The binder covers a surface of the target, a DUF1330 domain-containing protein from Verrucomicrobiaceae, that runs from a helical stretch across a loop to neighboring strands. The binder is an 88-residue helical miniprotein that meets this surface mainly with its first and fourth helices. Binding outcomes here rest on predicted structures, so both are computed rather than measured.

Target sequence: MSLTAGDTSEKEASTKALKTESAAEQPEQKVQAKKPAYVIFTREKTLDQAELETYWKMVGASLEGHPMKVLSGYGPHEVLEGDKTEGVVIAEFPSMEAAKAWYDSPAYRAAREHRFKGAVYRGILVEATPAPQ

Starting binder: QSELDRVLEREKRLLEFLMTEEEKRLFDEYYREGRRAMRMKDGKKRLERVHENFMRRLKREEMSEMFRALVRYFFELMLKVYDRRNSQ

Backbone model:
């Protein structure tokens, strides 16, 4: 079965194809993707109202240079299922990267220490699907 | 004067990052009315009335807890600015 030398050729061709496909996809996906991201905070329990209000006073400054749009900021809500929550914030950033840049920024890291003292939150960052048309 | 005006303008912009478009519109009206009141005779009393009327409106319209807290914070700032201008 000397003809099994073709198996080796197929392995090499498959490896080349995989590398080519991987390289070609990454740059195009990044360039064409415009997918907003949503930051969702639910306040589960207030621990210290004054600390929470200090957080609110500081968050505005943390947003200088960071594109964010508030979609809902503790508006009226109803819990349809699951545990109670005191309120919900939904904010939109132009990308997952933009949201992370804000969340990890020095100014927000300082502000959020007051949020941690002021209340118990659940925080989620999620990318929009499907992409806007 | 211009320094204190810049403080109010900057803080307004910072707080607006935390507002919906409708809240920004309401806050801008409140800001304009408050600043006008601060320039009038008996400005502190007038500013307090502007604030009381606005807070009553926000409660009636069931505006969010955070928006009401931000407005209270900004009111205190306007009072501090007013007092600094009129203290000797």
């Amino acid at each position: 079965m000397s003809l099994t030398a073709g198996d080796t050729s197929e392995k090499e061709a498959s490896t080349k194809a995989l590398k080519t496909e991987s390289a070609a996809e990454q740059p195009e996906q990044k360039v064409q993707a415009k997918k907003p991201a949503y930051v969702i905070f639910t306040r589960e329990k207030t621990l210290d109202q004054a600390e929470l209000e200090t957080y609110w006073k500081m968050v505005g400054a943390s947003l200088e240079g960071h594109p964010m749009k508030v979609l809902s900021g503790y508006g009226p809500h109803e819990v349809l299922e699951g545990d109670k929550t005191e309120g919900v914030v939904i904010a939109e950033f132009p990308s997952m990267e933009a949201a992370k840049a804000w969340y990890d920024s020095p100014a927000y890291r300082a502000a959020r220490e007051h949020r941690f003292k002021g209340a118990v939150y659940r925080g989620i960052l999620v990318e929009a699907t499907p992409a806007p048309q | 004067q211009s320094e204190l005006d810049r403080v109010l303008e900057r803080e307004k912009r910072l707080l607006e990052f935390l507002m919906t478009e409708e809240e920004k519109r309401l806050f801008d009206e409140y800001y304009r009315e408050g600043r006008r009141a601060m320039r009038m005779k008996d400005g502190k009393k007038r500013l307090e009335r502007v604030h009381e009327n606005f807070m009553r409106r926000l409660k009636r319209e069931e505006m969010s807890e955070m928006f009401r807290a931000l407005v209270r914070y900004f009111f205190e700032l306007m009072l501090k600015v007013y007092d600094r201008r009129n203290s000797q």

Each mutant is built on and compared with the template, the best design up to that point. Residues belong to the binder unless identified as the target's.

## Mutant 1

Met66Ile and Arg72His lie in helix 4, where Met66 rests against target Trp56 and Tyr74, and Arg72 forms a salt bridge with target Glu53. Predicted binding suffers, and the template stays. Ile66 keeps both aromatic neighbors, but His72 has no lasting partner. Histidine is shorter than arginine and mostly uncharged, so the lost bridge is a likely cause.

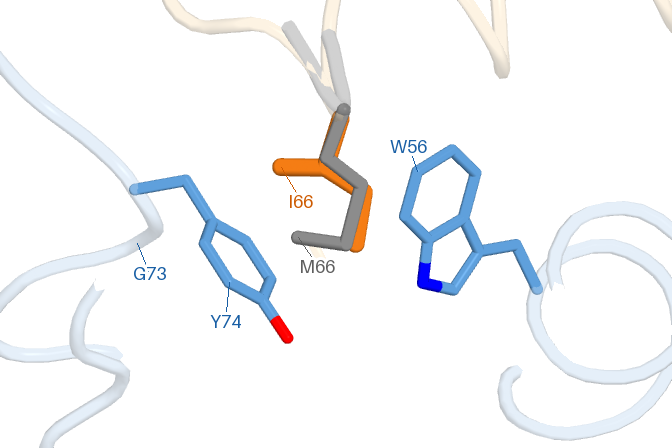
Met66Ile beside target Trp56, Gly73 and Tyr74, with the old side chain gray, the new one orange and target residues blue. In every panel, a dashed line is a polar contact in that particular model; some don't hold up in repeat predictions, and the text doesn't count them.

## Mutant 2

Leu14Ala and Leu18Tyr replace helix 1 leucines that cover target Ala61 and Glu64, and target Val59 and Gly60, respectively. The predicted outcome against the template is a large loss, and both are dropped. The mutant cannot be placed reliably on the target. Alanine may leave a gap, or tyrosine may crowd the target helix.

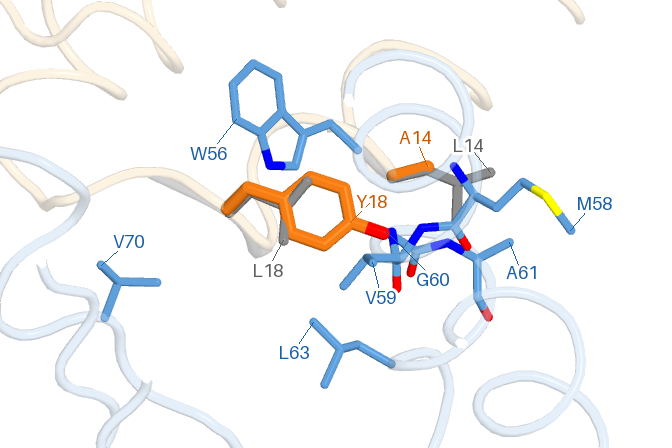
Leu14Ala and Leu18Tyr, overlaid on the template's pose, near target Val59, Gly60, Ala61 and Leu63.

## Mutant 3

Met66Glu changes the residue against target Trp56 and Tyr74, and Tyr73Leu the one alongside target Lys57. The expected result is a loss of binding, so neither is kept. Both new residues retain those neighbors, but the binder shifts. Glu66 pairs with target Arg43, while Glu65 loses both that bridge and its contact with target Trp56. The adjacent acids may compete for one arginine.

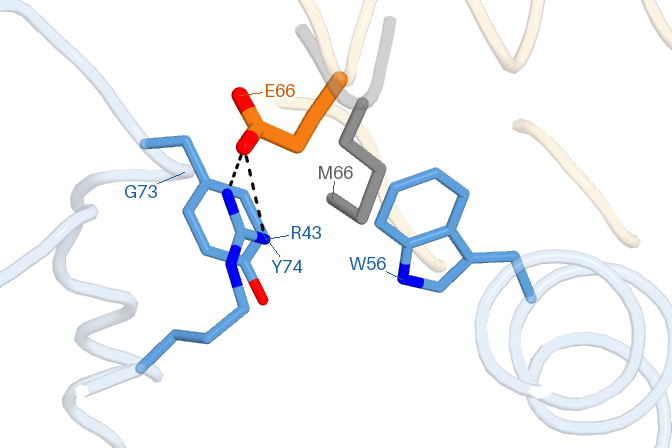
Met66Glu with target Arg43, Trp56, Gly73 and Tyr74.

## Mutant 4

Thr20Tyr and Ser64Tyr alter loop residues. Thr20 grazes target Val70 and Leu71, while Ser64 touches target Tyr74 and hydrogen-bonds to the backbone of target Gly73. Modelled binding suffers badly, and the template stands. Tyr20 only brushes target Val70. Tyr64 spreads over target Tyr74, Gly75 and Pro76 without the hydrogen bond, suggesting that added bulk is a poor substitute for a close polar fit.

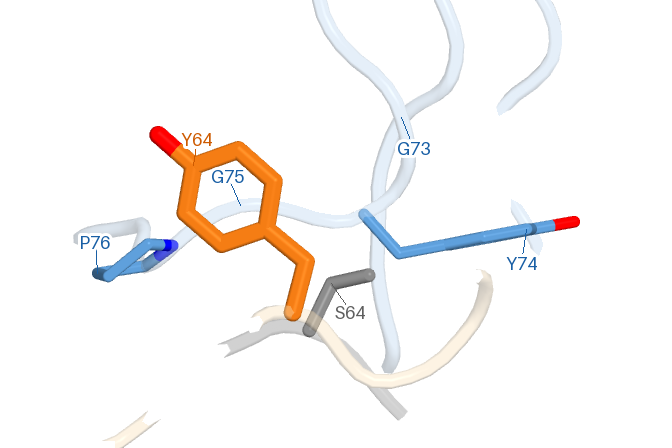
Ser64Tyr with target Gly73, Tyr74, Gly75 and Pro76.

## Mutant 5

Glu11Asp shortens a helix 1 residue with no stable target partner, and Leu70Ile reshapes a helix 4 residue lying against target Trp56. The predicted outcome is a large loss, and both are discarded. No dependable binding pose emerges, so contacts cannot explain it. Isoleucine branches nearer the backbone and may fit the tryptophan poorly, and both new residues favor helices less.

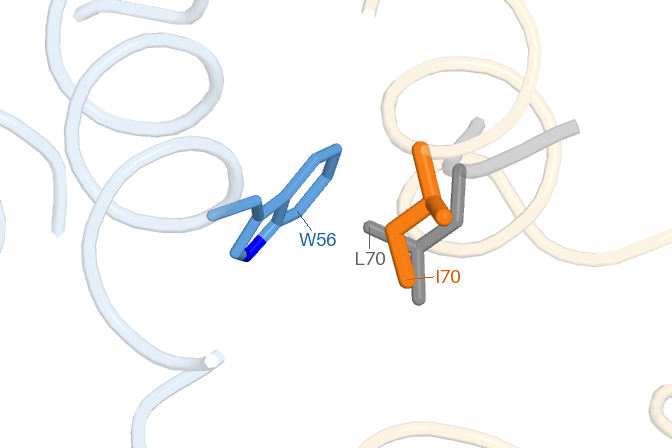
Leu70Ile with target Trp56.

## Mutant 6

Phe17Leu changes a helix 1 residue spanning target Gly60, Leu63 and Glu64, while Phe54Met changes one in helix 3, off the interface. The result is a predicted gain in binding, and this mutant becomes the template. Leu17 touches only target Leu63, Met54 makes no target contact, and Thr20 settles onto target Val70. The smaller nonpolar residue at 17 may let the binder seat better, though an internal effect of Met54 is possible.

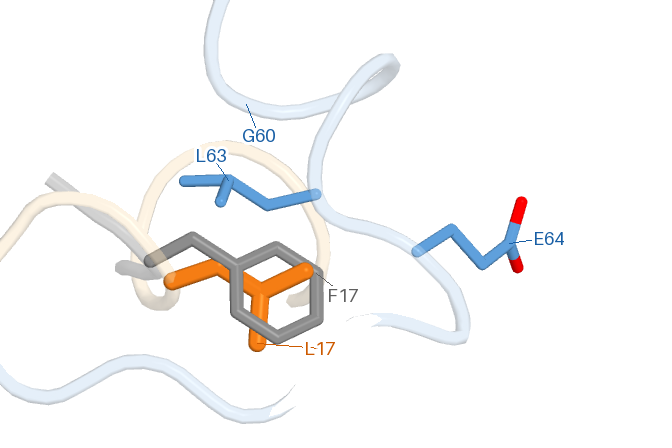
Phe17Leu with target Gly60, Leu63 and Glu64.

## Mutant 7

Leu14His and Met66Trp place rings where leucine meets target Ala61 and Glu64 and methionine meets target Trp56 and Tyr74. Predicted binding falls sharply, and neither is retained. His14 adds target Gly60 and hydrogen-bonds to target Glu64. Trp66 leaves target Trp56 and lies on target Gly73, Tyr74 and Val89. Arg10, Thr20 and Ala69 lose their links to target Glu64, Val70 and Glu53, respectively, as though the added bulk disturbs the whole fit.

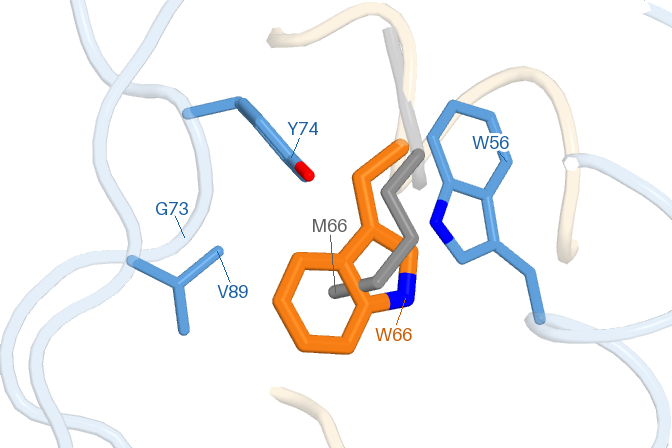
Met66Trp with target Trp56, Gly73, Tyr74 and Val89.

## Mutant 8

Arg10Asn replaces a salt-bridge partner of target Glu64, and Leu17Asp the residue against target Leu63. The computed outcome is a large loss, leaving the template in place. Asn10 no longer reaches the target, while Asp17 stays beside target Leu63. Holding a charge against a leucine, near the acidic target Glu64, is probably costly, and the missing bridge may contribute.

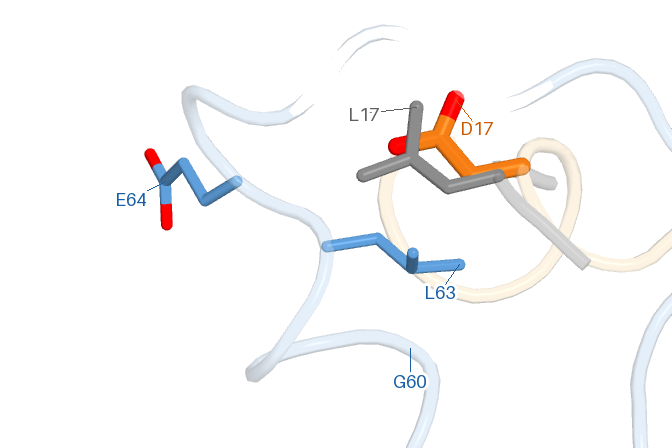
Leu17Asp with target Gly60, Leu63 and Glu64.

## Mutant 9

Glu11Gln neutralizes a residue that now grazes target Lys57, and Leu14Val shortens the one over target Ala61 and Glu64. No real change in binding is predicted, so the template stays. Gln11 has no persistent partner, while Val14 keeps both neighbors and adds target Gly60. Position 14 apparently tolerates more than one shape.

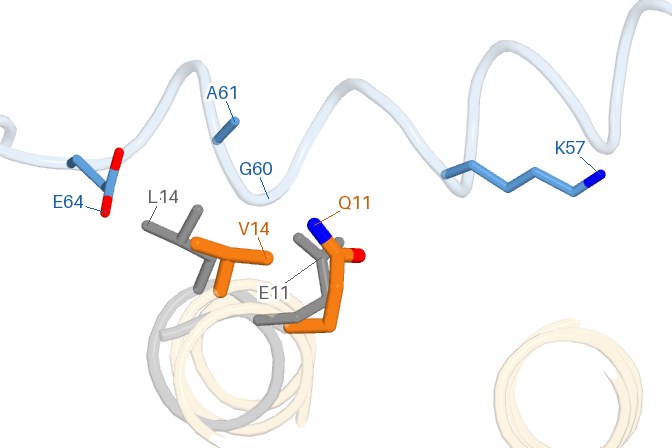
Leu14Val and Glu11Gln with target Lys57, Gly60, Ala61 and Glu64.

## Mutant 10

Ser64Asn changes the residue touching target Tyr74 and bonded to the backbone of target Gly73. Glu65Lys reverses a charge that pairs with target Arg43, on a side chain that also hydrogen-bonds to target Gln49 and touches target Trp56. Expected binding suffers greatly, and both are dropped. Asn64 preserves serine's contacts, whereas Lys65 loses all of glutamate's and merely skims target Tyr74. A positive charge facing the arginine is the likelier cause.

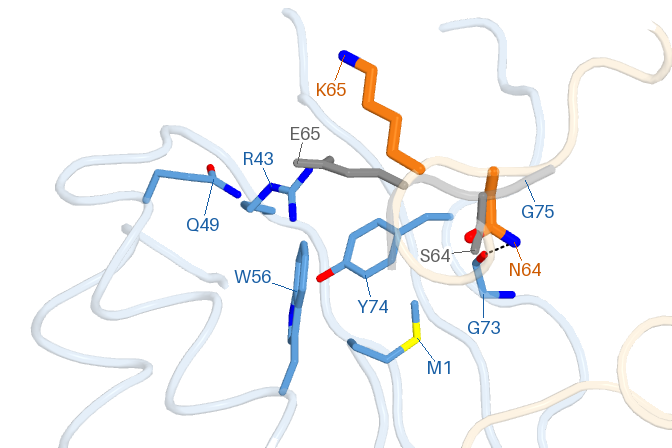
Ser64Asn and Glu65Lys with target Arg43, Gln49, Trp56, Gly73 and Tyr74.

## Mutant 11

Glu11Met changes the residue that brushes target Lys57, and Leu70Glu the one against target Trp56. Relative to the template, the prediction is a large loss, and neither is kept. Neither new residue holds a target contact, and Thr20 slips off target Val70. Since position 11 accepted glutamine, the loss of nonpolar cover for the tryptophan seems the better explanation.

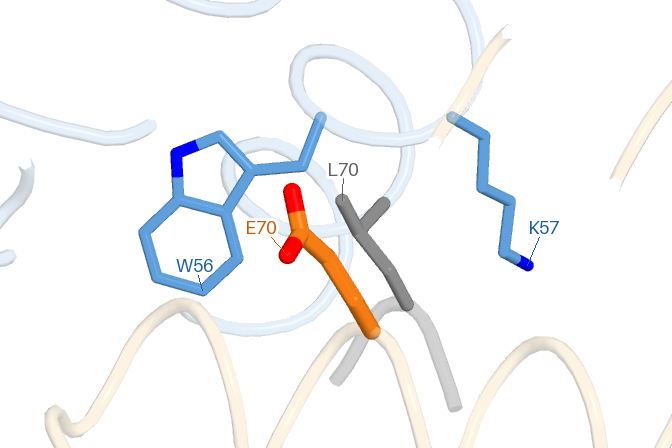
Leu70Glu with target Trp56 and Lys57.

## Mutant 12

Leu14Arg puts a charge over target Ala61 and Glu64, and Thr20Val removes a hydroxyl beside target Val70. The outcome is a predicted gain in binding, and both enter the template. Arg14 lies along target Gly60, Ala61 and Glu64, taking over Arg10's salt bridge to the glutamate. Val20 stays on target Val70. Arginine can both cover the helix and pair with the acid, and valine suits a nonpolar neighbor, so either change may be responsible.

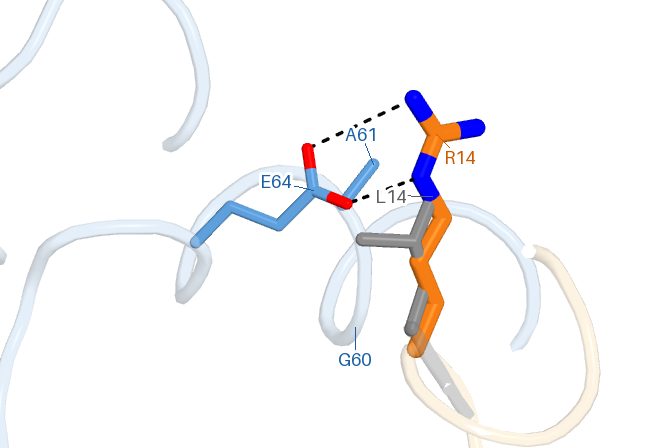
Leu14Arg with target Gly60, Ala61 and Glu64.

## Mutant 13

Leu17Asn and Leu70Ala replace one leucine now touching target Leu63 and Glu64 and another touching target Trp56. Modelled binding drops steeply, and the template stands. Asn17 remains by target Leu63 and hydrogen-bonds to the backbone of target Gly60, while Ala70 falls short of the tryptophan. The new bond apparently cannot offset reduced nonpolar contact at two sites.

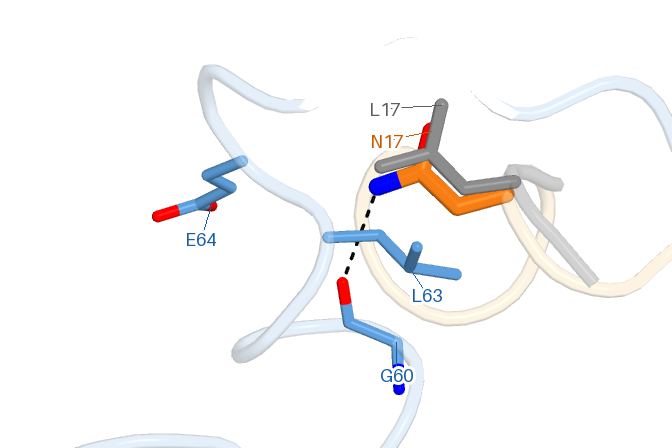
Leu17Asn with target Gly60, Leu63 and Glu64.

## Mutant 14

Glu65Asp shortens the acid that engages target Arg43, Gln49 and Trp56, and Asp83Glu lengthens one in helix 4 with no target partner. The predicted outcome is a gain, making this the template. Asp65 keeps only the salt bridge to target Arg43, and Glu83 remains off the interface. Contacts do not explain the gain, though a shorter acid may hold the bridge more rigidly, and glutamate at 83 may steady the helix.

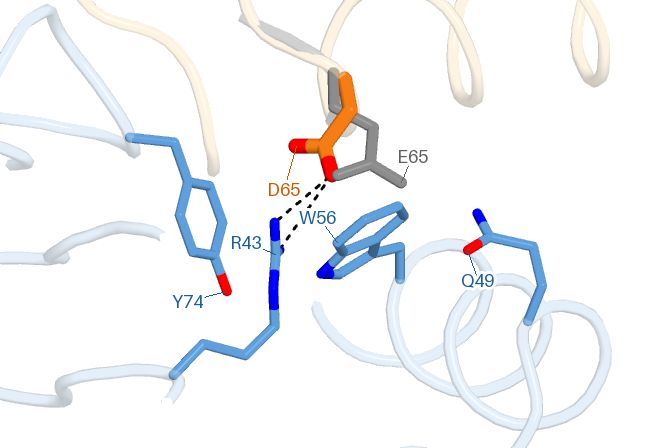
Glu65Asp with target Arg43, Gln49, Trp56 and Tyr74.

## Mutant 15

Ala69His enlarges a residue tucked against target Glu53 and Trp56, and Tyr73Glu replaces the ring alongside target Lys57. A loss of binding is predicted, and both are discarded. His69 keeps alanine's neighbors, but Glu73 hardly reaches the lysine. Asp65 gains contact with target Trp56, while Arg72 loses its bridge to target Glu53. Histidine may crowd that bridge, and the tyrosine ring may suit the lysine's long chain better than a charge does.

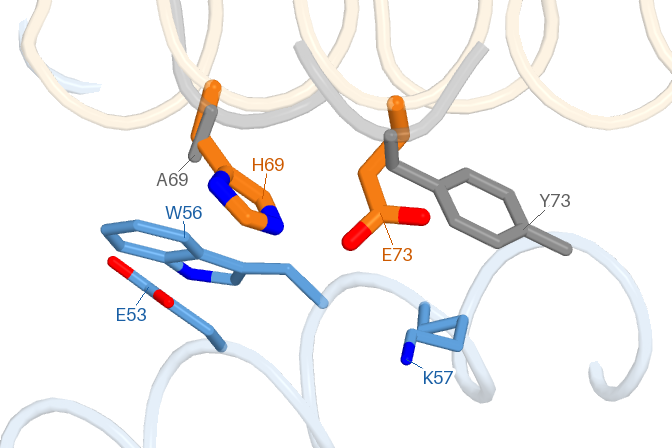
Ala69His and Tyr73Glu with target Glu53, Trp56 and Lys57.

## Mutant 16

Arg68Lys and Phe74Met change helix 4 residues without lasting target contacts. Predicted binding is essentially unaffected, and the template stays. Neither new residue engages the target, which probably explains the tolerance, although Leu18 loses touch with target Gly60.

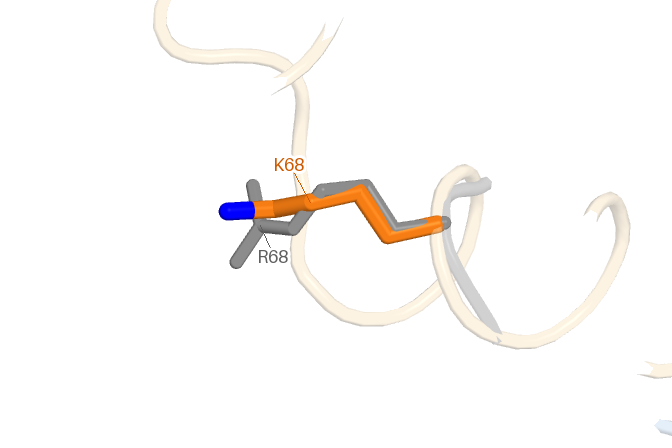
Arg68Lys, with no target residue near enough to draw.

## Mutant 17

Leu15Ala in helix 1 and Ser87Ala in helix 4 alter residues that stay clear of the target. The computed outcome is a wash, so neither is carried forward. Both alanines remain off the interface. Asp65 picks up target Trp56 and Leu18 releases target Gly60, apparently minor adjustments.

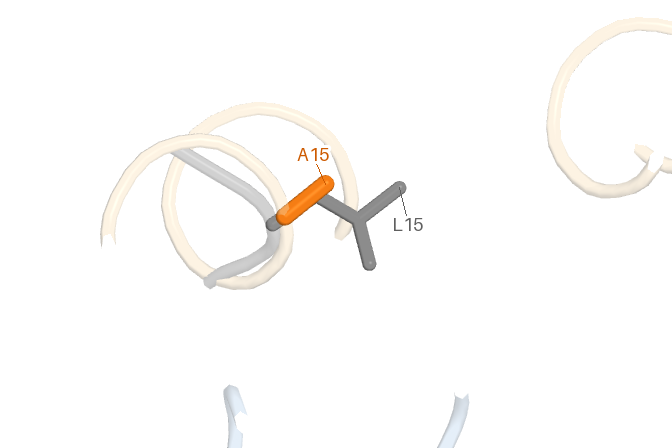
Leu15Ala, with no target residue within drawing range.

## Mutant 18

Met38Leu in helix 2 and Asn86Gln in helix 4 replace residues lacking target partners. No real change in binding is expected, and the template is retained. Neither replacement gains a partner, consistent with little effect from conservative changes away from the interface.

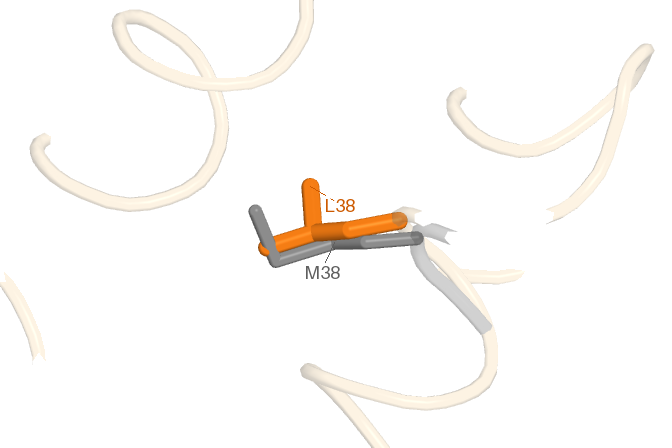
Met38Leu, with no target residue close enough to show.

## The resulting design

Mutant 14 is the best overall, with far better predicted binding than the start and a confidently modelled interface. It carries Leu14Arg, Phe17Leu, Thr20Val, Phe54Met, Glu65Asp and Asp83Glu.

Final binder: QSELDRVLEREKRRLELLMVEEEKRLFDEYYREGRRAMRMKDGKKRLERVHENMMRRLKREEMSDMFRALVRYFFELMLKVYERRNSQ

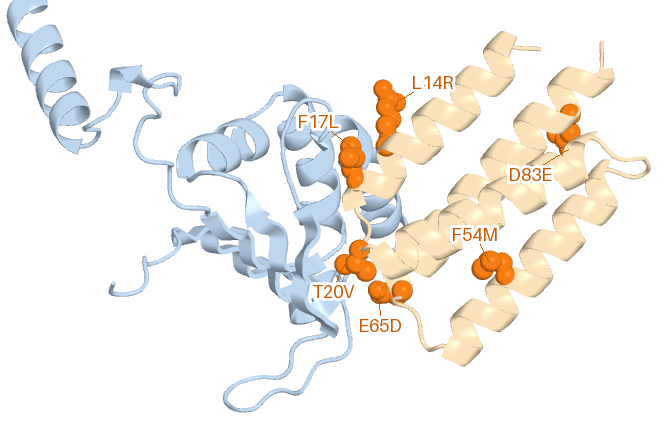
The final complex, with the target pale blue, the binder pale orange and side chains that differ from the start as orange spheres.

## What the target wants

Changes were tested in pairs, so individual preferences are inferences. Around target Trp56, the predictions favor nonpolar cover from Met66, Ala69 and Leu70, with Ser64 beside target Tyr74 and Tyr73 along target Lys57. On the other side of the site, they favor Leu17 on target Leu63, Leu18 over target Val59 and Gly60, and Val20 on target Val70. Complementary charges border these patches: Arg14 for target Glu64, Arg72 for target Glu53, and an acid at 65, aspartate in the best design, for target Arg43.

The predictions disfavor polar residues at 17, a positive charge at 65, tyrosine in the loops at 20 and 64, and giving up the Arg72 bridge. Every mutant that replaces Met66, Leu70 or Tyr73 is also predicted to bind less well, even where the replacement is nonpolar.